Biochemist: An arginine, next to a phenylalanine on a helix, stands out in this site on a Streptomyces ricin B lectin domain-containing protein.

The target sequence is: MLIRFATTGGSYVDVTGSGEHSDKNRWNCHGCGDASRSPEQSYLFRIRPDANDHAAACRAIPLT

The starting antibody Fv is: VH: QVELVQSGAEVKKPGESLKISCKGSGYTSTDYYIGWVRQAPGKGLEWMGEILPRSGRTEYSPSFQGQVTISADKSISTAYLQWSSLKASDTAMYYCARVGFSSTDFDYWGQGTLVTVSS VL: DIALTQPASVSGSPGQSITISCTGTSSDIGALDYVSWYQQHPGKAPKLMIYEVTKRPSGVSNRFSGSKSGNTASLTISGLQAEDEADYYCSSVSLLEKSIVFGGGTKLTVL

Folding the sequences together gives this model.
């Protein structure tokens, strides 16, 4: 795990992958189950801001 | 079937503003980065920047930062490229393209919009 | 800054193989496995031929193949046909500039 963002709904979005010099990074939201897509994996300059934007907007409450 | 349909050719004078469009269909348009690529007459391809319509997030090539604005209206599956004040050097073909399988692949391209700026 | 160098032109005869090179630096092509190749016929939009150095999208002929060695990526076209006459562009990424970059383009002539 590289980065964790807190969601508005009180859950989290995790950024995982090979780090700054790889395009093998992704994010997953534990609140709503959403994830990075198109591409599913990319460079952190895409993945990190996308994950942060999702976390700021996600209101889903985790059930598990 | 994925399609990107661009707005028609433009003939403008220096100093005029312009906004050209790229409408996507056949896929979930908010989920895919859309890039803009310039090709001056007789020249190669130049990446200008990109947008993710879901968030409105943009990135610009250093060469184009501050020179153009990339935007999107996700309610109509459309990305835009606009200039506030055109120059003769803006004469080029402009393509929109969808990022697909990898971070550098554009799997579908619009037909292009020819912009001619002349005094 | 990524400077992707392609030869300005290459030529070959029908039925032969040709190779188009795309040379960058150790910090872009050498370190990265995400080179793409595009074919562009006159007056047409570019078409993706190769992605991730070696992979072909559905519908692209297996006469087109890609490889990489050191700081140089290569597009090889076997069994040349007249329809292969076009401009070819490589592309990669600049992590520093958060940008996609293209090579200068190679004009392929089939004689």
């Amino acid at each position: 795990m590289l980065i964790r963002f807190a969601t508005t709904g009180g859950s989290y979005v995790d950024v995982t992958g090979s780090g700054e010099h790889s395009d093998k990074n992704r994010w997953n939201c534990h609140g709503c189950g959403d994830a990075s897509r198109s591409p599913e994996q990319s460079y952190l300059f895409r993945i990190r801001p996308d994950a942060n934007d999702h976390a700021a907007a996600c209101r889903a409450i985790p059930l598990t | 079937q994925v399609e990107l349909v661009q707005s028609g050719a433009e003939v403008k004078k220096p100093g005029e503003s312009l906004k050209i469009s790229c409408k996507g269909s056949g896929y979930t348009s908010t989920d895919y980065y859309i890039g803009w690529v310039r090709q001056a007459p007789g020249k190669g391809l130049e990446w200008m920047g990109e947008i993710l319509p879901r968030s409105g997030r943009t990135e610009y090539s250093p060469s184009f930062q501050g020179q153009v604005t990339i935007s999107a209206d996700k309610s109509i599956s459309t990305a835009y490229l606009q200039w506030s004040s055109l120059k003769a050097s803006d004469t080029a073909m402009y393509y929109c393209a969808r990022v697909g399988f990898s971070s550098t692949d554009f799997d579908y391209w619009g037909q292009g919009t020819l912009v001619t700026v002349s005094s | 800054d990524i400077a992707l160098t392609q030869p300005a032109s290459v030529s070959g005869s029908p039925g032969q193989s040709i190779t188009i090179s795309c040379t960058g630096t150790s910090s872009d092509i050498g370190a990265l496995d995400y080179v793409s190749w595009y074919q562009q016929h006159p007056g047409k939009a570019p078409k993706l031929m190769i992605y991730e150095v070696t992979k072909r999208p559905s519908g692209v002929s297996n006469r087109f193949s890609g490889s990489k060695s050191g700081n140089t990526a290569s597009l090889t076209i076997s069994g040349l046909q007249a329809e292969d006459e076009a401009d070819y562009y490589c592309s990669s990424v600049s992590l520093l500039e958060k940008s996609i970059v293209f090579g200068g383009g190679t004009k392929l002539t089939v004689l």

Structural biologist: The structures, and whether binding goes up or down, are computed and have no experimental confirmation. Numbering is sequential along each chain. HC and LC mark the antibody's heavy and light chains, and other numbered residues are the target's.

Biochemist: What do HC Y32L, S55D and R57Q do with LC Y34F?

Structural biologist: Predicted affinity falls. Neither this mutant nor the starting design has a reliable placement on the target, so contacts cannot say why.

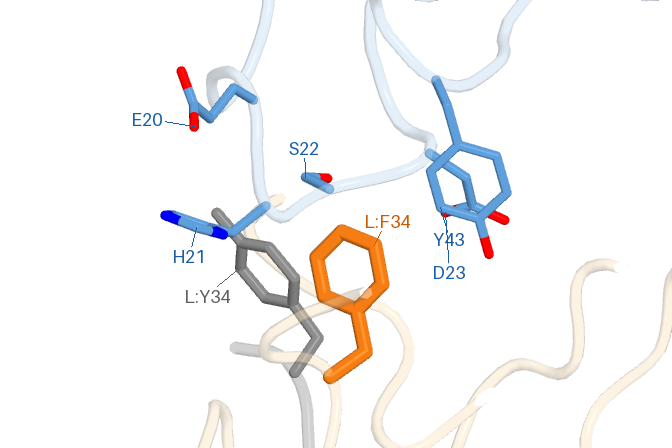
LC Y34F near target Asp23 and Tyr43, with the old binder overlaid on the new pose, the old side chain gray, the new orange and target residues blue. Throughout, dashed lines are the polar contacts of just the one model drawn; the text follows the consensus of the predictions, so the two can differ.

Biochemist: And HC R57T with LC Y34D?

Structural biologist: Predicted affinity rises sharply, making this the baseline. A well-defined pose appears: HC Thr57 rests on Pro49 and hydrogen-bonds to Asp53, while LC Asp34 hydrogen-bonds to Tyr43 despite the like charge of nearby Asp23. Short polar side chains seem to fit, though the two effects cannot be separated.

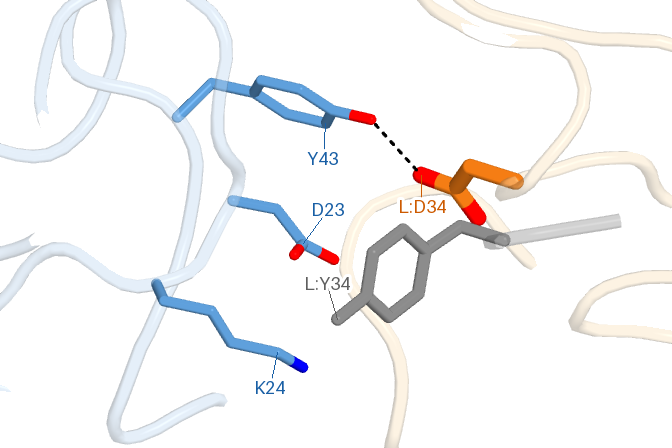
LC Y34D with target Asp23, Lys24 and Tyr43.

Biochemist: What about HC L52K and R54W?

Structural biologist: Predicted binding is reduced. The salt bridge to Asp50 passes from HC Arg54 to HC Lys52, and the tryptophan only leans against that aspartate. HC Ser103 also loses its hydrogen bond to Ser42, which may contribute.

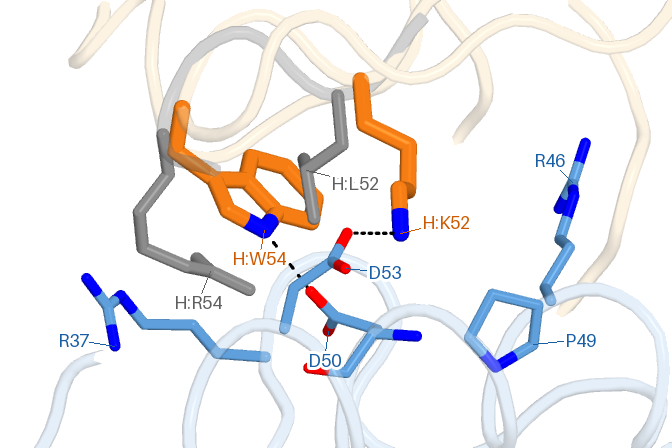
HC R54W and L52K with target Arg37, Arg46 and Asp50.

Biochemist: How do HC D31N, Y32L and Y33A fare with LC K98Y?

Structural biologist: This is expected to be a much weaker binder, and its pose becomes uncertain. The mutations remove the charge pairing HC Asp31 with Arg37, the rings covering Ser38, Pro39 and Arg46, and the lysine against Phe45. Any of these could matter.

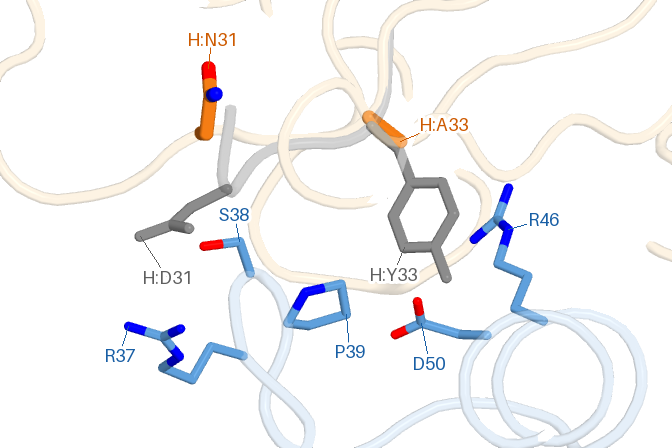
HC D31N and Y33A with target Arg37, Pro39 and Arg46.

Biochemist: And HC D31L with Y33F?

Structural biologist: The predicted effect is negative. Leucine cannot form the salt bridge to Arg37 and only grazes it, while HC Phe33 keeps Arg46 but lets go of Pro39. New polar contacts from HC Arg54 and HC Ser55 apparently do not compensate.

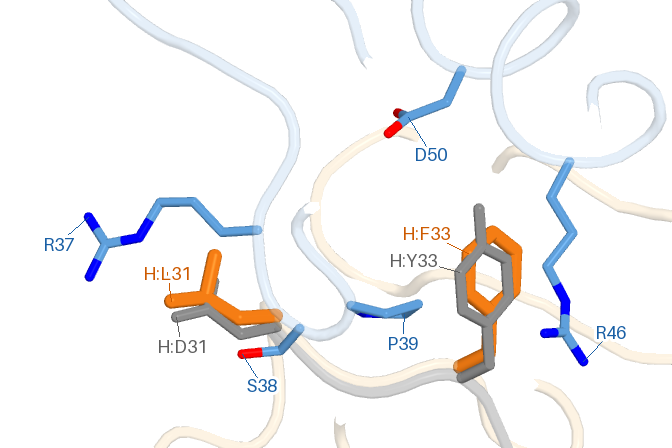
HC Y33F and D31L with target Arg37, Pro39 and Arg46.

Biochemist: What happens with HC R54K and T57Y?

Structural biologist: Predicted affinity falls. Lysine loses the salt bridge to Asp50 yet stays near the positive Arg37. Tyrosine still meets Pro49, but trades the Asp53 hydrogen bond for one to the Phe45 backbone. Releasing both aspartates plausibly hurts.

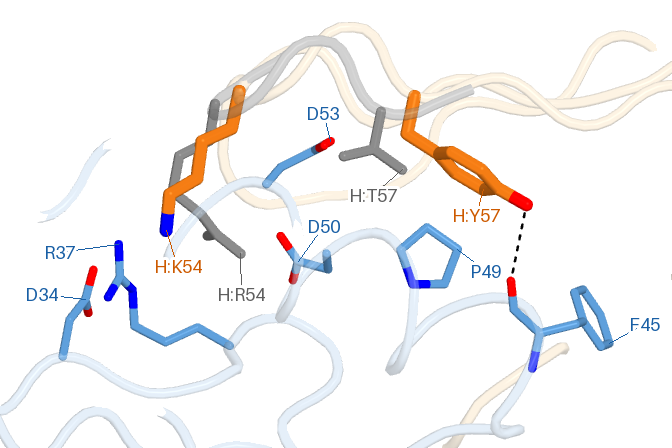
HC T57Y and R54K with target Arg37, Phe45, Asp50 and Asp53.

Biochemist: And HC F101I with S103Q?

Structural biologist: Predicted binding is reduced. Isoleucine loses the phenylalanine's faint contact with Pro39. Glutamine gives up the serine's packing against Tyr43, but keeps its hydrogen bonds and adds one to the Gln41 backbone. These contacts do not clearly explain the decline.

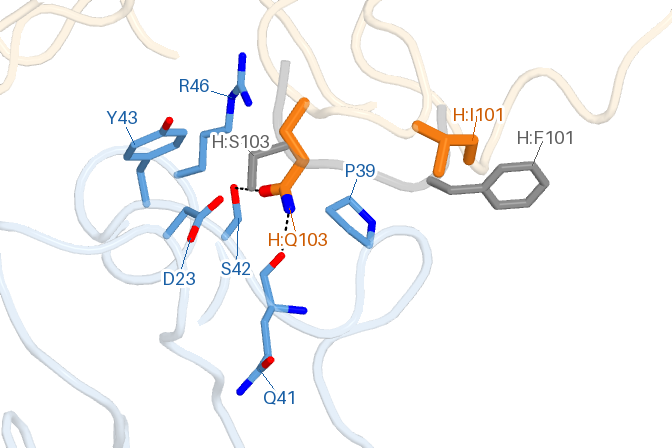
HC S103Q and F101I with target Pro39, Gln41, Ser42 and Tyr43.

Biochemist: What about HC E59L with LC K98E?

Structural biologist: Predicted binding is improved, and both join the baseline. HC Leu59 lies against Phe45 and Arg46, where glutamate reached only Phe45, and LC Glu98 keeps the lysine's Phe45 contact. HC Ser55 and HC Thr57 also gain contacts with Asp50. Leucine probably suits the aromatic ring and the arginine's hydrocarbon stem, though either mutation could be responsible.

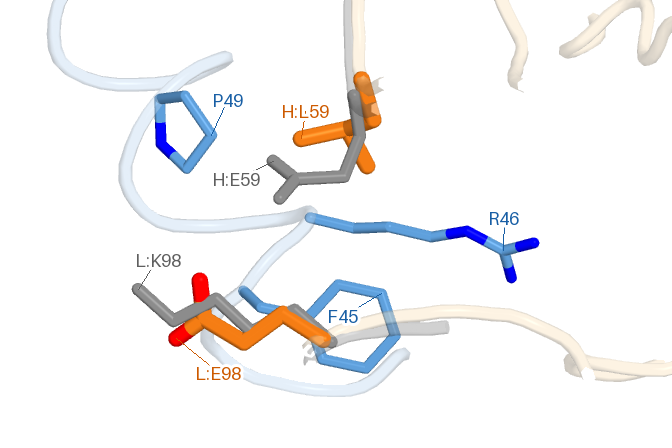
HC E59L and LC K98E with target Phe45, Arg46 and Pro49.

Biochemist: How does HC T104V fare with LC D28N?

Structural biologist: Predicted binding is essentially unchanged, so the baseline stays. Neither position touches the target consistently, before or after.

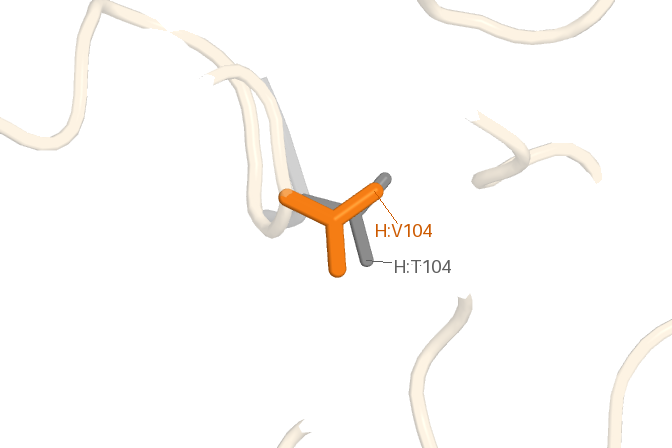
HC T104V, with no target residue near enough to draw.

Biochemist: And HC Y33L with LC L95Q?

Structural biologist: That mutant is expected to be a weaker binder. HC Leu33 holds Arg46 but loses Pro39, while LC Gln95 keeps Tyr43 and adds His21. The cost may lie in the missing ring, or in setting a polar amide against Tyr43.

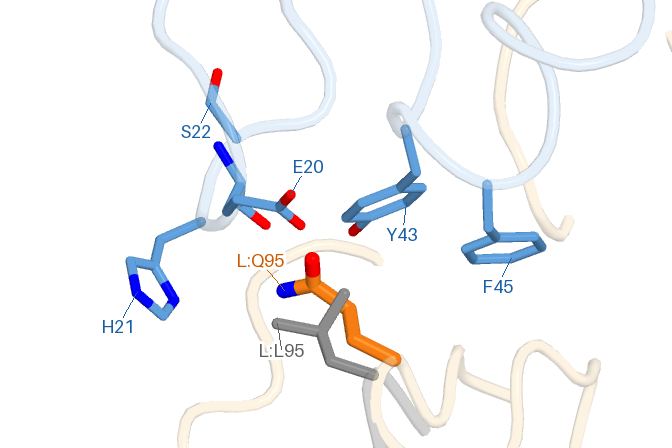
LC L95Q with target His21, Tyr43 and Phe45.

Biochemist: What do HC P53L, T104V and F106I do with LC D28N?

Structural biologist: The predicted effect is positive, and all four enter the baseline. HC Val104 now nestles against Tyr43 and Arg46. HC Arg54 gains a salt bridge to target Asp34 and a hydrogen bond to the Ala35 backbone. HC Asp31 swaps its Arg37 salt bridge for a backbone hydrogen bond, and some packing on Ser38 and Pro39 goes. Since HC T104V with LC D28N was neutral, HC P53L, HC F106I or both seem necessary. Neither makes a lasting target contact, so they may reshape the loops.

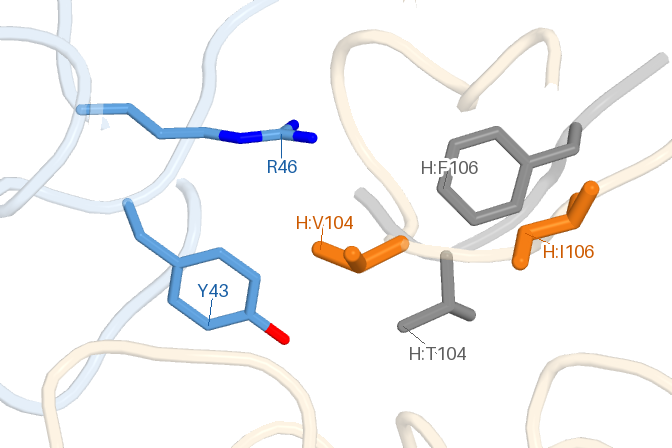
HC T104V and F106I with target Tyr43 and Arg46.

Biochemist: What about HC T57A and S102L?

Structural biologist: Predicted affinity falls steeply. Alanine loses Pro49 and the hydrogen bond to Asp50, though its backbone bonds to Asp53. Leucine loses the serine's hydrogen bond to the Gln41 backbone. Either missing hydroxyl could be costly.

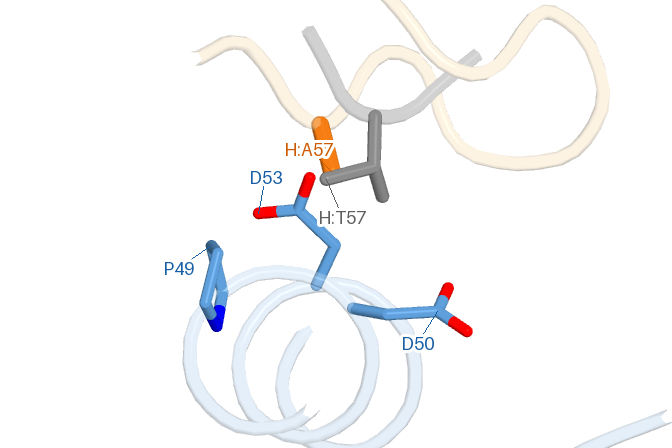
HC T57A with target Pro49, Asp50 and Asp53.

Biochemist: And HC E50Q with T57N?

Structural biologist: The predicted effect is negative. The salt bridge from HC Glu50 to Arg46 becomes a hydrogen bond from a neutral amide. HC Asn57 keeps the threonine's packing and Asp53 bond, but not its bond to Asp50. Charge and hydrogen-bond geometry may both count.

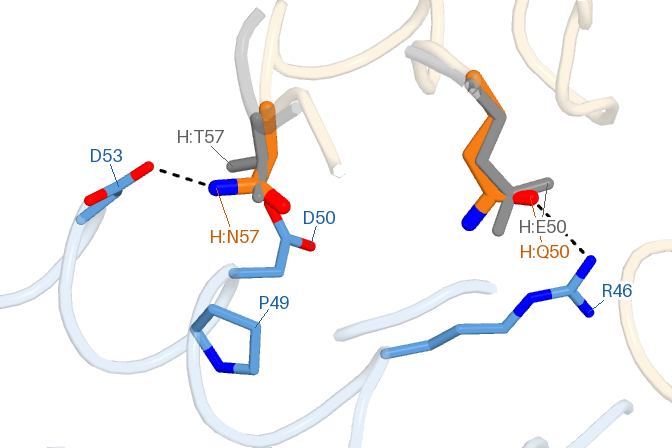
HC T57N and E50Q with target Arg46, Asp50 and Asp53.

Biochemist: What happens with HC S102L and LC E98T?

Structural biologist: Predicted binding is greatly reduced. LC Thr98 still meets Phe45, but HC Leu102 loses the Gln41 bond and merely brushes Pro39, while HC Arg54 parts from target Asp34. Two large drops now share HC S102L, which implicates it without isolating it.

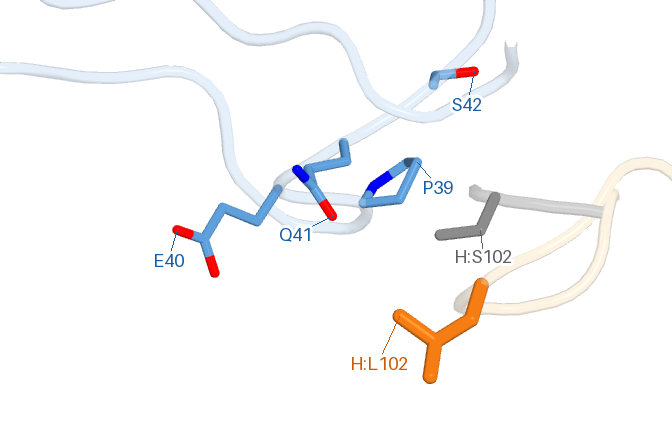
HC S102L with target Pro39, Glu40, Gln41 and Ser42.

Biochemist: How about HC Y33E, L59F and F101E with LC L32V?

Structural biologist: The predicted effect is strongly negative. In the baseline, HC Phe101 spreads across Arg37, Glu40, Gln41 and Ser42, with backbone hydrogen bonds to Ser42 and Arg46. Glutamate keeps none of this, which probably outweighs the new salt bridge from HC Glu33 to Arg46. HC Phe59 also exchanges Phe45 for Pro49, while LC Val32 stays on Tyr43.

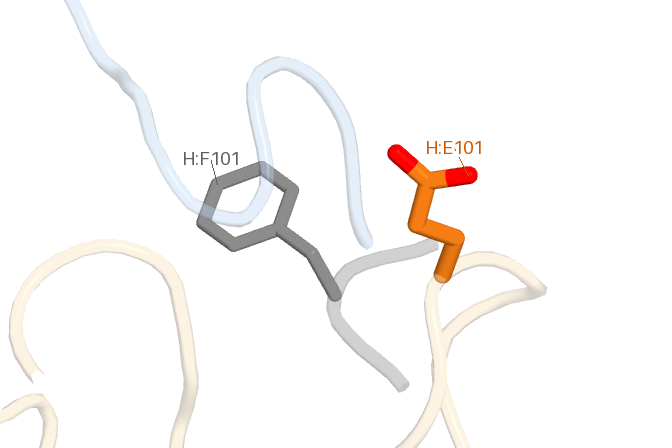
HC F101E, with the old binder overlaid on the new pose and no target residue near enough to draw.

Biochemist: And HC L59E, F101R and V104T with LC E98P?

Structural biologist: It is expected to be a far weaker binder. LC Pro98 retains Phe45, but all three new HC side chains only skim the target. Replacing hydrophobic groups with polar ones likely loosens the packing around Tyr43, Phe45 and Arg46.

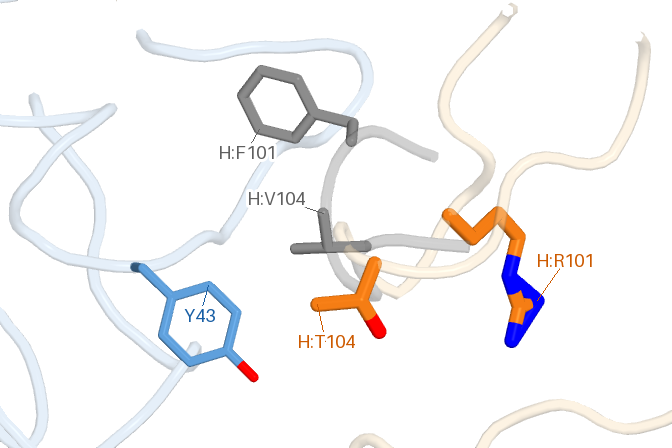
HC F101R and V104T near target Tyr43, with the old binder overlaid on the new pose.

Biochemist: Which design comes out best overall?

Structural biologist: The one carrying HC P53L, R57T, E59L, T104V and F106I with LC D28N, Y34D and K98E. Its predicted binding is greatly improved over the start, and its interface is modelled with confidence.

Its sequence is: VH: QVELVQSGAEVKKPGESLKISCKGSGYTSTDYYIGWVRQAPGKGLEWMGEILLRSGTTLYSPSFQGQVTISADKSISTAYLQWSSLKASDTAMYYCARVGFSSVDIDYWGQGTLVTVSS VL: DIALTQPASVSGSPGQSITISCTGTSSNIGALDDVSWYQQHPGKAPKLMIYEVTKRPSGVSNRFSGSKSGNTASLTISGLQAEDEADYYCSSVSLLEESIVFGGGTKLTVL

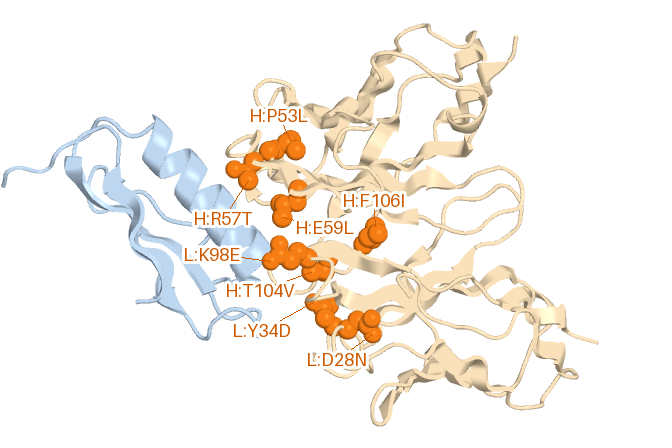
The whole final complex, with the target pale blue, the binder pale orange and side chains that differ from the start as orange spheres.

Biochemist: So what does this target want from a binder?

Structural biologist: The predictions favor surrounding Arg46 with a negative charge from HC Glu50 and packing from HC Tyr33, HC Leu59 and HC Val104. Those last two, with LC Val93, also give Phe45 and Tyr43 nonpolar partners, while LC Asp34 hydrogen-bonds to Tyr43. Along the target loop they favor aromatic HC Phe101, small polar HC Ser102 and positive HC Arg54. For Asp50 and Asp53 on the helix, they favor the short hydroxyl side chains of HC Ser55 and HC Thr57. The mutations come in groups, so individual roles remain inferences, but the predictions argue against bulk at HC 102, charge at HC 101, removing the ring at HC 33, neutralizing HC Glu50 or replacing HC Thr57.